The target is the lysozyme inhibitor LprI-like N-terminal domain-containing protein from Novosphingobium sp. KN65.2: MRAKNLGILGKVNPMAEPMTNYEMKVAQGEQLAVAETQLQSVLTDLESELSSLEIEALRQVQSQWRAYRDGLRNFAMRRYDGGTNASLAGIAAALQETRRRTNELLQEISDRTIERRP

The starting binder is a nanobody, numbered sequentially along its chain: QVQLQESGGGLVQPGGSLRLSCAASGFDSSIKTMGWFRQAPGKEREFVAASWRRSRVSNYADSVKGRFTISTDNAKNTVYLQMNSLNSGDTAVYYCAASSSTNLYATGPSDMDYWGQGTQVTVSS

Co-folded model of the target and the binder:
Amino acid sequence: MRAKNLGILGKVNPMAEPMTNYEMKVAQGEQLAVAETQLQSVLTDLESELSSLEIEALRQVQSQWRAYRDGLRNFAMRRYDGGTNASLAGIAAALQETRRRTNELLQEISDRTIERRP
Amino acid sequence: QVQLQESGGGLVQPGGSLRLSCAASGFDSSIKTMGWFRQAPGKEREFVAASWRRSRVSNYADSVKGRFTISTDNAKNTVYLQMNSLNSGDTAVYYCAASSSTNLYATGPSDMDYWGQGTQVTVSS
């Protein structure tokens, strides 16, 4: 298997060996940490546009969402008998869902702009 | 008609700094992101950084993280790229780009709706 492109830069390096599962786990874990920081930044920006009642509701949604994301991670890990493959599958599922949620919240911010008064 | 104009490119020594600017005119209210791509000779255009209009969230290519900072002046519809600790691998034509997408992770050239003409950055000893 040729090395997979690892995200935004997307380039295969023909002079390097393919990444190991451990190296991919470390790279995806770093991507997950970045994605979590991005999610928090978008949440902070959205909350600046919300009433205190809306903020309380959003935080309850986020609590439920995190439980859902952790469930997705655990479900993905069960495809494997543990080890690096299970961990890699779990991180990938959490990363994908974290990014999806971030985009959803960015869309919410965008929708509120469109609906503001002239 | 959205138009993007880059400025601030030039020749710089390794370790030096440059600040690029991209002024937008005819800015469509549907435009949600502005950002920067670059293209070195013989290479494909690659994502550098993006910023969202109503969020402080930013996204950076791994190769520039910690060295480059994207920022905006919404009153002037202008986006900036502060480039520090430049090295020869940063030599490229830098393009401003804009998109109507809110997808933080849509960072391919085909995801962009508008492009500037580019400004050359050359890092040489």
């Amino acid at each position: 298997m040729r090395a997979k492109n690892l995200g935004i830069l997307g380039k295969v390096n023909p002079m390097a060996e393919p990444m190991t599962n451990y190296e991919m786990k470390v790279a995806q874990g770093e991507q997950l940490a970045v994605a979590e920081t991005q999610l928090q930044s978008v949440l902070t920006d959205l909350e600046s546009e919300l009433s205190s009642l809306e903020i309380e509701a959003l935080r309850q949604v986020q609590s439920q969402w995190r439980a859902y994301r952790d469930g997705l991670r655990n479900f993905a890990m069960r495809r494997y008998d543990g080890g690096t493959n299970a961990s890699l599958a779990g991180i990938a599922a959490a990363l994908q869902e974290t990014r999806r949620r971030t985009n959803e919240l960015l869309q919410e911010i965008s929708d509120r702009t469109i609906e503001r008064r002239p | 008609q959205v138009q993007l104009q880059e400025s601030g490119g030039g020749l710089v020594q390794p370790g030096g700094s440059l600040r690029l600017s991209c002024a937008a005119s005819g800015f469509d209210s549907s435009i949600k992101t502005m950002g920067w791509f670059r293209q070195a000779p013989g290479k494909e255009r690659e994502f550098v950084a993006a910023s969202w209009r109503r969020s402080r969230v930013s996204n950076y290519a791994d190769s520039v993280k910690g060295r480059f900072t994207i920022s905006t002046d919404n009153a002037k519809n202008t986006v900036y790229l502060q480039m520090n600790s430049l090295n020869s691998g940063d030599t490229a034509v830098y393009y401003c780009a804009a998109s109507s997408s809110t997808n933080l992770y849509a960072t391919g050239p085909s995801d962009m709706d508008y492009w500037g003409q580019g400004t050359q950055v050359t890092v040489s000893s």

The site is largely helical. The binder's CDR2 meets target Q38, V42, D45, E49, L106 and I109, while CDR3 reaches Q38, R99, N103 and Q107. All structures and effects on binding here are computed, not measured.

## Mutant 1: R54→Y

In CDR2, R54 forms a salt bridge with target E49, hydrogen-bonds to the I109 backbone and rests against I109 and T113. How does R54→Y affect binding?

Result: Predicted strength is about the same, so the starting design remains the running best. Tyrosine keeps only the T113 contact. Losing the salt bridge may be offset by removing a positive charge near target R116.

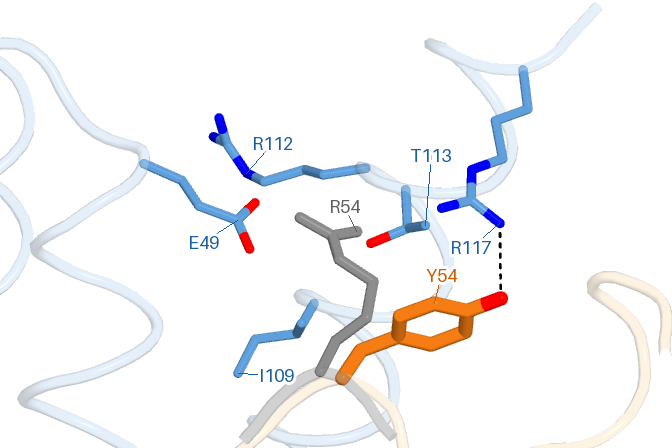
R54→Y near target E49, I109 and T113, with the old side chain gray, the new one orange and target residues blue. Throughout, dashed lines are the polar contacts of just the one model drawn; the discussion ignores those that don't recur across predictions.

## Mutant 2: R54→V and Y105→F

R54 pairs with target E49, while Y105 in CDR3 hydrogen-bonds to target Q38 and lies against Q38, R99 and N103. What's the verdict on R54→V with Y105→F?

Result: Very unfavorable, with much weaker predicted binding and no reliable pose. The arginine's charge and the tyrosine's hydroxyl disappear together, so neither can be singled out.

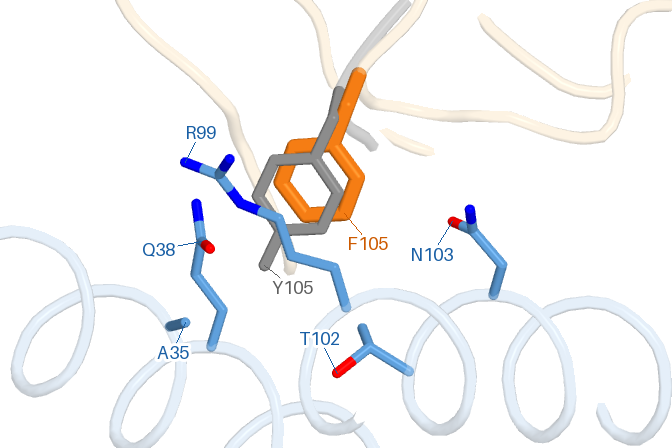
Y105→F near target Q38, R99 and N103.

## Mutant 3: W52→H and R56→T

In CDR2, W52 leans on target L106, and R56 holds target D45 through a salt bridge and a backbone hydrogen bond. Do W52→H and R56→T compromise recognition?

Result: No, predicted recognition improves, and this becomes the running best. H52 keeps L106 and hydrogen-bonds to target S110. T56 retains the backbone bond, adds another hydrogen bond to D45 and nestles against it. Either mutation could be responsible.

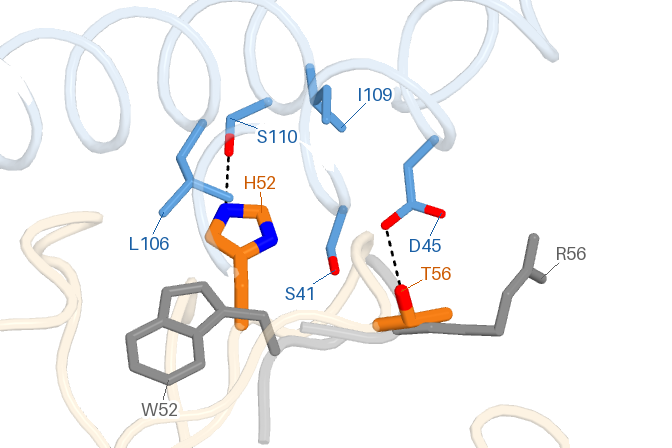
R56→T and W52→H near target D45, L106 and S110.

## Mutant 4: S55→E

S55 in CDR2 hydrogen-bonds to target D45. What is the impact of S55→E?

Result: Predicted binding falls sharply, and the model cannot place the binder with confidence. A longer, negative side chain is probably repelled by target D45 and E49.

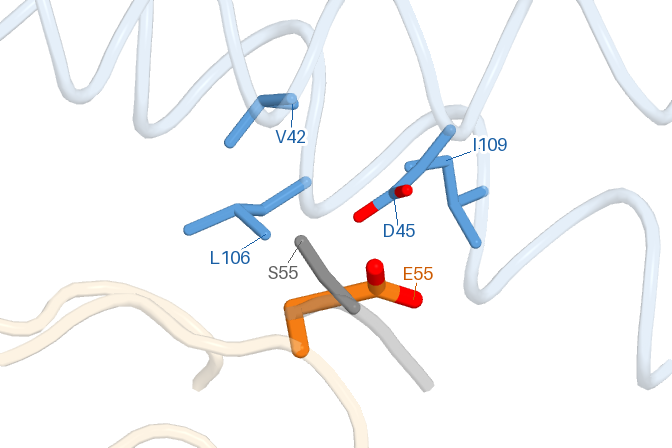
S55→E near target V42, D45 and I109.

## Mutant 5: H52→Q and S55→Y

H52 contacts target L106 and S110, and S55 bonds to D45. What's the verdict on H52→Q with S55→Y?

Result: Unfavorable, with weaker binding expected. Q52 keeps L106 but loses S110. Y55 touches target D45, E49 and I109 and hydrogen-bonds to E49, yet gives up the D45 bond. The lost bonds may outweigh the gains, though the mutations' effects cannot be separated.

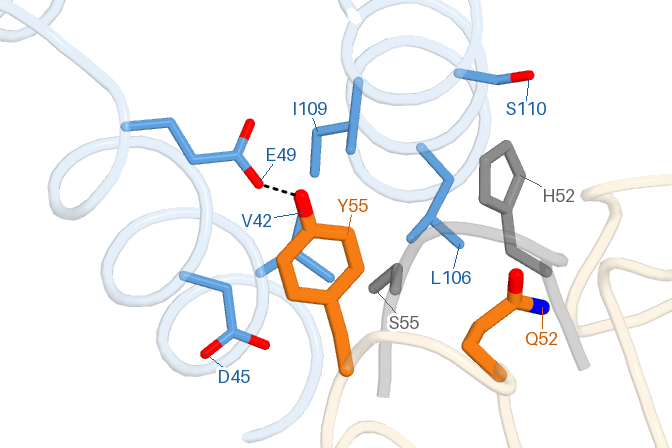
S55→Y and H52→Q near target D45, E49, L106 and S110.

## Mutant 6: S58→T

S58 in CDR2 hydrogen-bonds to target Q38 through its backbone. Does S58→T compromise recognition?

Result: No, computed recognition improves, making this the running best. The backbone bond stays, and neighbouring binder N59 recovers a hydrogen bond to Q38 seen in the starting design. Branched threonine may steady this stretch, helping indirectly.

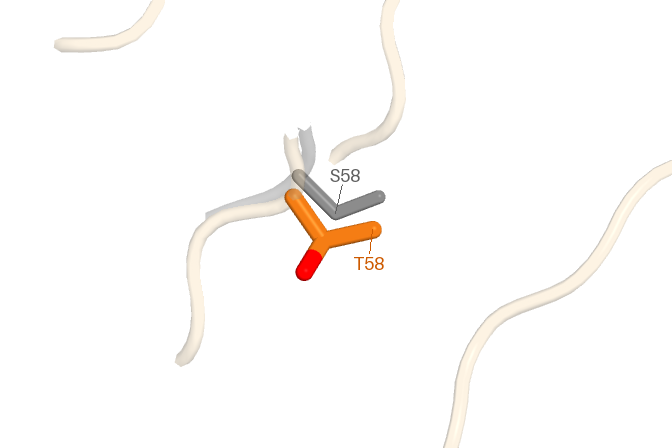
S58→T, with no target residue close enough to be drawn.

## Mutant 7: Y105→H

Y105 now lies against target Q38, R99, T102 and N103, still hydrogen-bonding to Q38. How does Y105→H affect binding?

Result: Predicted strength drops steeply. Histidine keeps the Q38 bond but packs only against R99, and nearby hydrogen bonds rearrange. The smaller ring apparently covers too little of this patch.

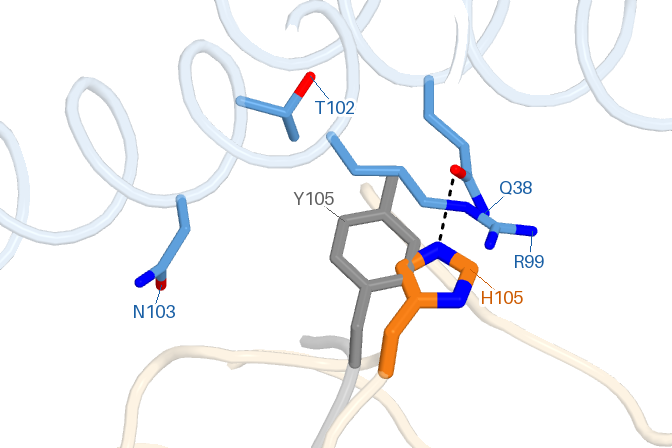
Y105→H near target Q38, R99, T102 and N103.

## Mutant 8: T102→F and Y105→Q

The binder's T102, in CDR3, touches target L106 and Q107 and hydrogen-bonds to Q107, while Y105 spans the patch beside Q38. What's the verdict on T102→F with Y105→Q?

Result: Strongly unfavorable in the prediction. F102 keeps the packing but loses the bond. Q105 touches target R99 and bonds to N103, letting go of Q38. Losing the tyrosine may suffice to explain this, leaving the effect of F102 uncertain.

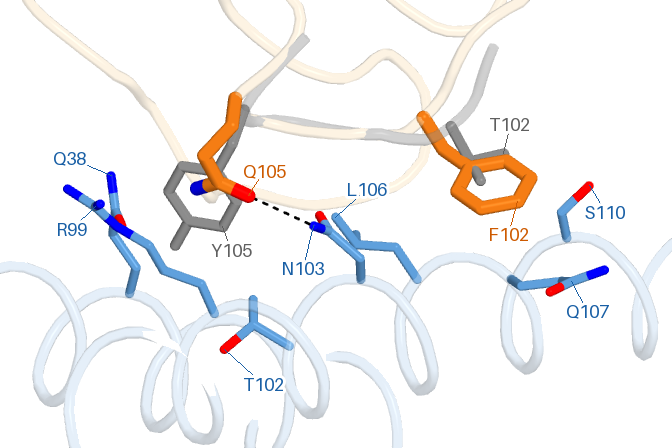
Y105→Q and T102→F near target Q38, R99, N103 and Q107.

## Mutant 9: T56→G

T56 sits against target D45 and hydrogen-bonds to it through backbone and side chain. Does T56→G compromise recognition?

Result: Yes, predicted recognition suffers badly, and no dependable pose emerges. Glycine offers D45 no side chain and may also loosen the loop.

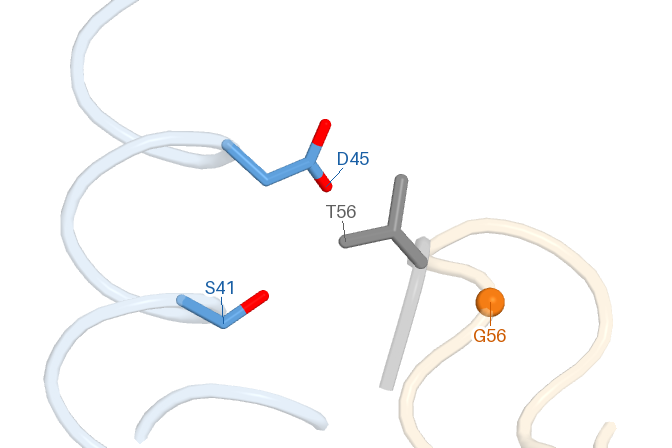
T56→G near target S41 and D45.

## Mutant 10: Y105→K

Y105 presents its ring and hydroxyl to the patch around target Q38 and R99. What is the impact of Y105→K?

Result: Binding is expected to weaken greatly, and the pose is uncertain. Lysine lacks a flat ring and would probably bring positive charge close to R99.

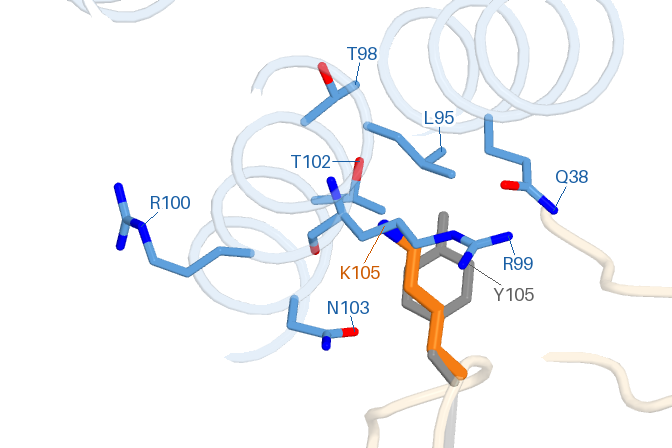
Y105→K laid onto the earlier design's pose, near target Q38, R99 and R100.

## Mutant 11: H52→F and L104→F

In the running best, H52 now touches only target L106. L104, in CDR3, rests on target Q38 and hydrogen-bonds through its backbone to target N103. What's the verdict on H52→F with L104→F?

Result: Favorable, with stronger predicted binding and a new running best. F104 keeps the backbone bond and trades Q38 for L106, which F52 also contacts. Two nonpolar rings plausibly bury this leucine well, though their separate shares are unknown.

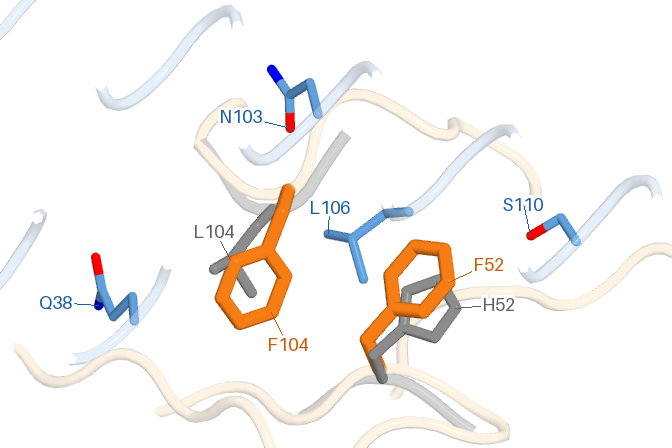
L104→F and H52→F near target Q38, N103 and L106.

## Mutant 12: F52→A and S55→R

F52 covers target L106, and S55 bonds to D45. Do F52→A and S55→R compromise recognition?

Result: Yes, severely, according to the model. A52 hardly reaches L106. R55 gains a salt bridge to target E49, a hydrogen bond to T113 and packing against D45 and I109, but loses the D45 bond. Uncovering the leucine, crowding position 55 or both could explain the decline.

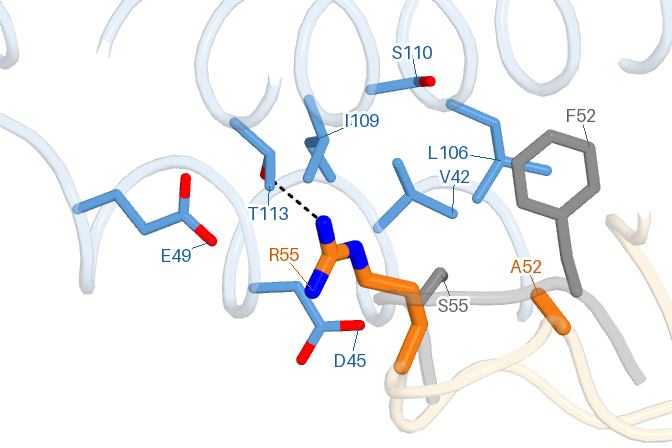
S55→R and F52→A near target D45, E49, L106 and T113.

## Mutant 13: Y105→G

Y105 still contacts target Q38, R99, T102 and N103. How does Y105→G affect binding?

Result: Computed strength decreases greatly. Glycine makes no lasting contact with the target, and new contacts from binder T102 and F104 apparently cannot replace the ring.

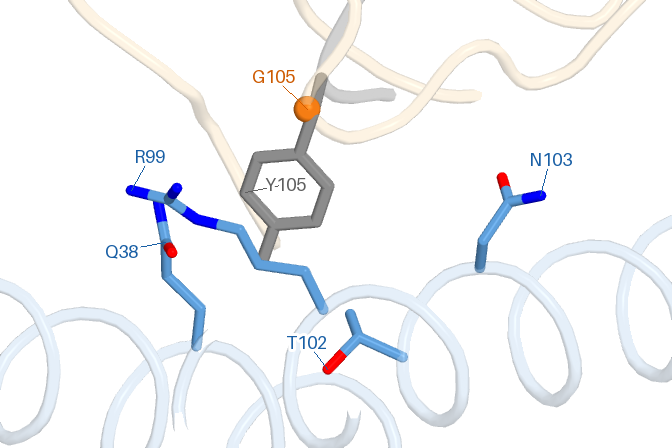
Y105→G near target Q38, R99, T102 and N103.

## Mutant 14: S55→V

S55 offers its small hydroxyl to target D45. What's the verdict on S55→V?

Result: Unfavorable, with weaker predicted binding. Valine touches target V42, D45, L106 and I109, but its side chain cannot hydrogen-bond. As the only mutation, it suggests that the D45 bond is worth more than extra packing.

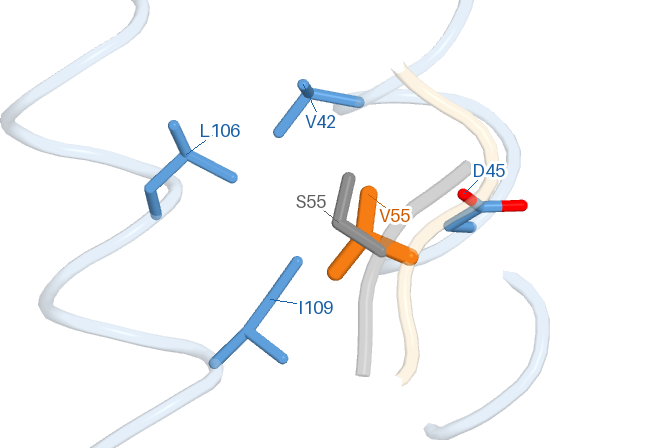
S55→V near target V42, D45, L106 and I109.

## Mutant 15: T56→R and F104→L

T56 grips target D45, and F104 lies on L106. Does restoring both starting residues, through T56→R and F104→L, compromise recognition?

Result: Yes, modelled recognition declines. R56 regains its salt bridge but loses threonine's close fit to D45, while L104 returns from L106 to Q38. This supports T56 and F104 as a pair without showing which matters more.

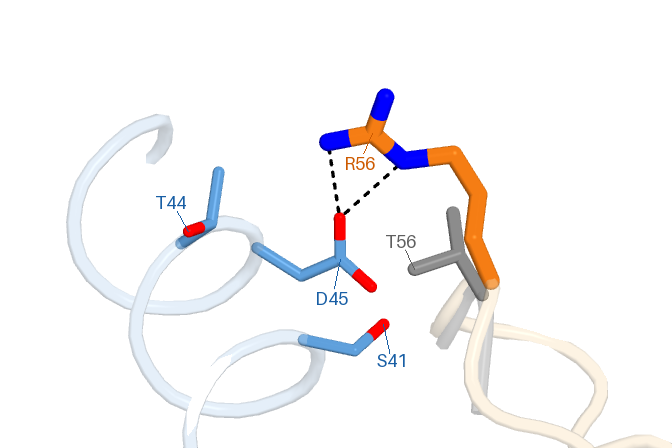
T56→R near target S41, T44 and D45.

## What this target wants

The best design is mutant 11, which differs from the start by W52→F, R56→T, S58→T and L104→F: QVQLQESGGGLVQPGGSLRLSCAASGFDSSIKTMGWFRQAPGKEREFVAASFRRSTVTNYADSVKGRFTISTDNAKNTVYLQMNSLNSGDTAVYYCAASSSTNFYATGPSDMDYWGQGTQVTVSS

Its modelled interface is confident, and its predicted binding is far better than the starting design's.

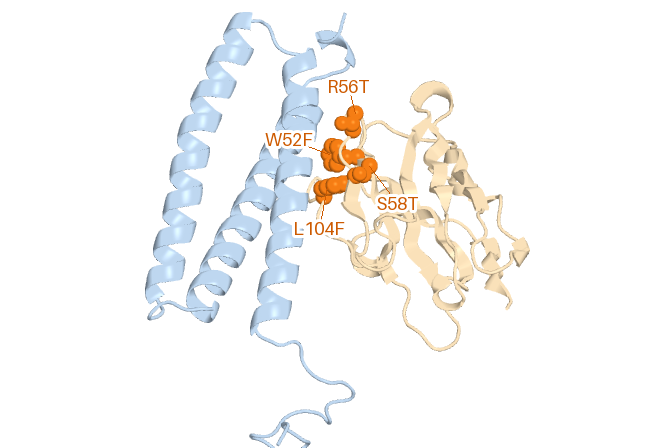
The final complex, with the target pale blue, the binder pale orange and side chains that differ from the start as orange spheres.

The predictions favor small hydroxyl-bearing residues, binder S55 and T56, hydrogen-bonding to target D45. They favor aromatic F52 and F104 over target L106, although these were only introduced together. Around target Q38, they favor binder T58, with N59 bonding alongside it, and above all Y105, which combines a hydrogen bond with a broad ring. Every mutant that replaces this tyrosine fares much worse. Position 54 seems more forgiving, accepting arginine or tyrosine.

The predictions argue against glycine at 56, against replacing Y105, and against acidic, nonpolar or probably bulky side chains at 55, where added contacts never make up for the serine in any mutant tried.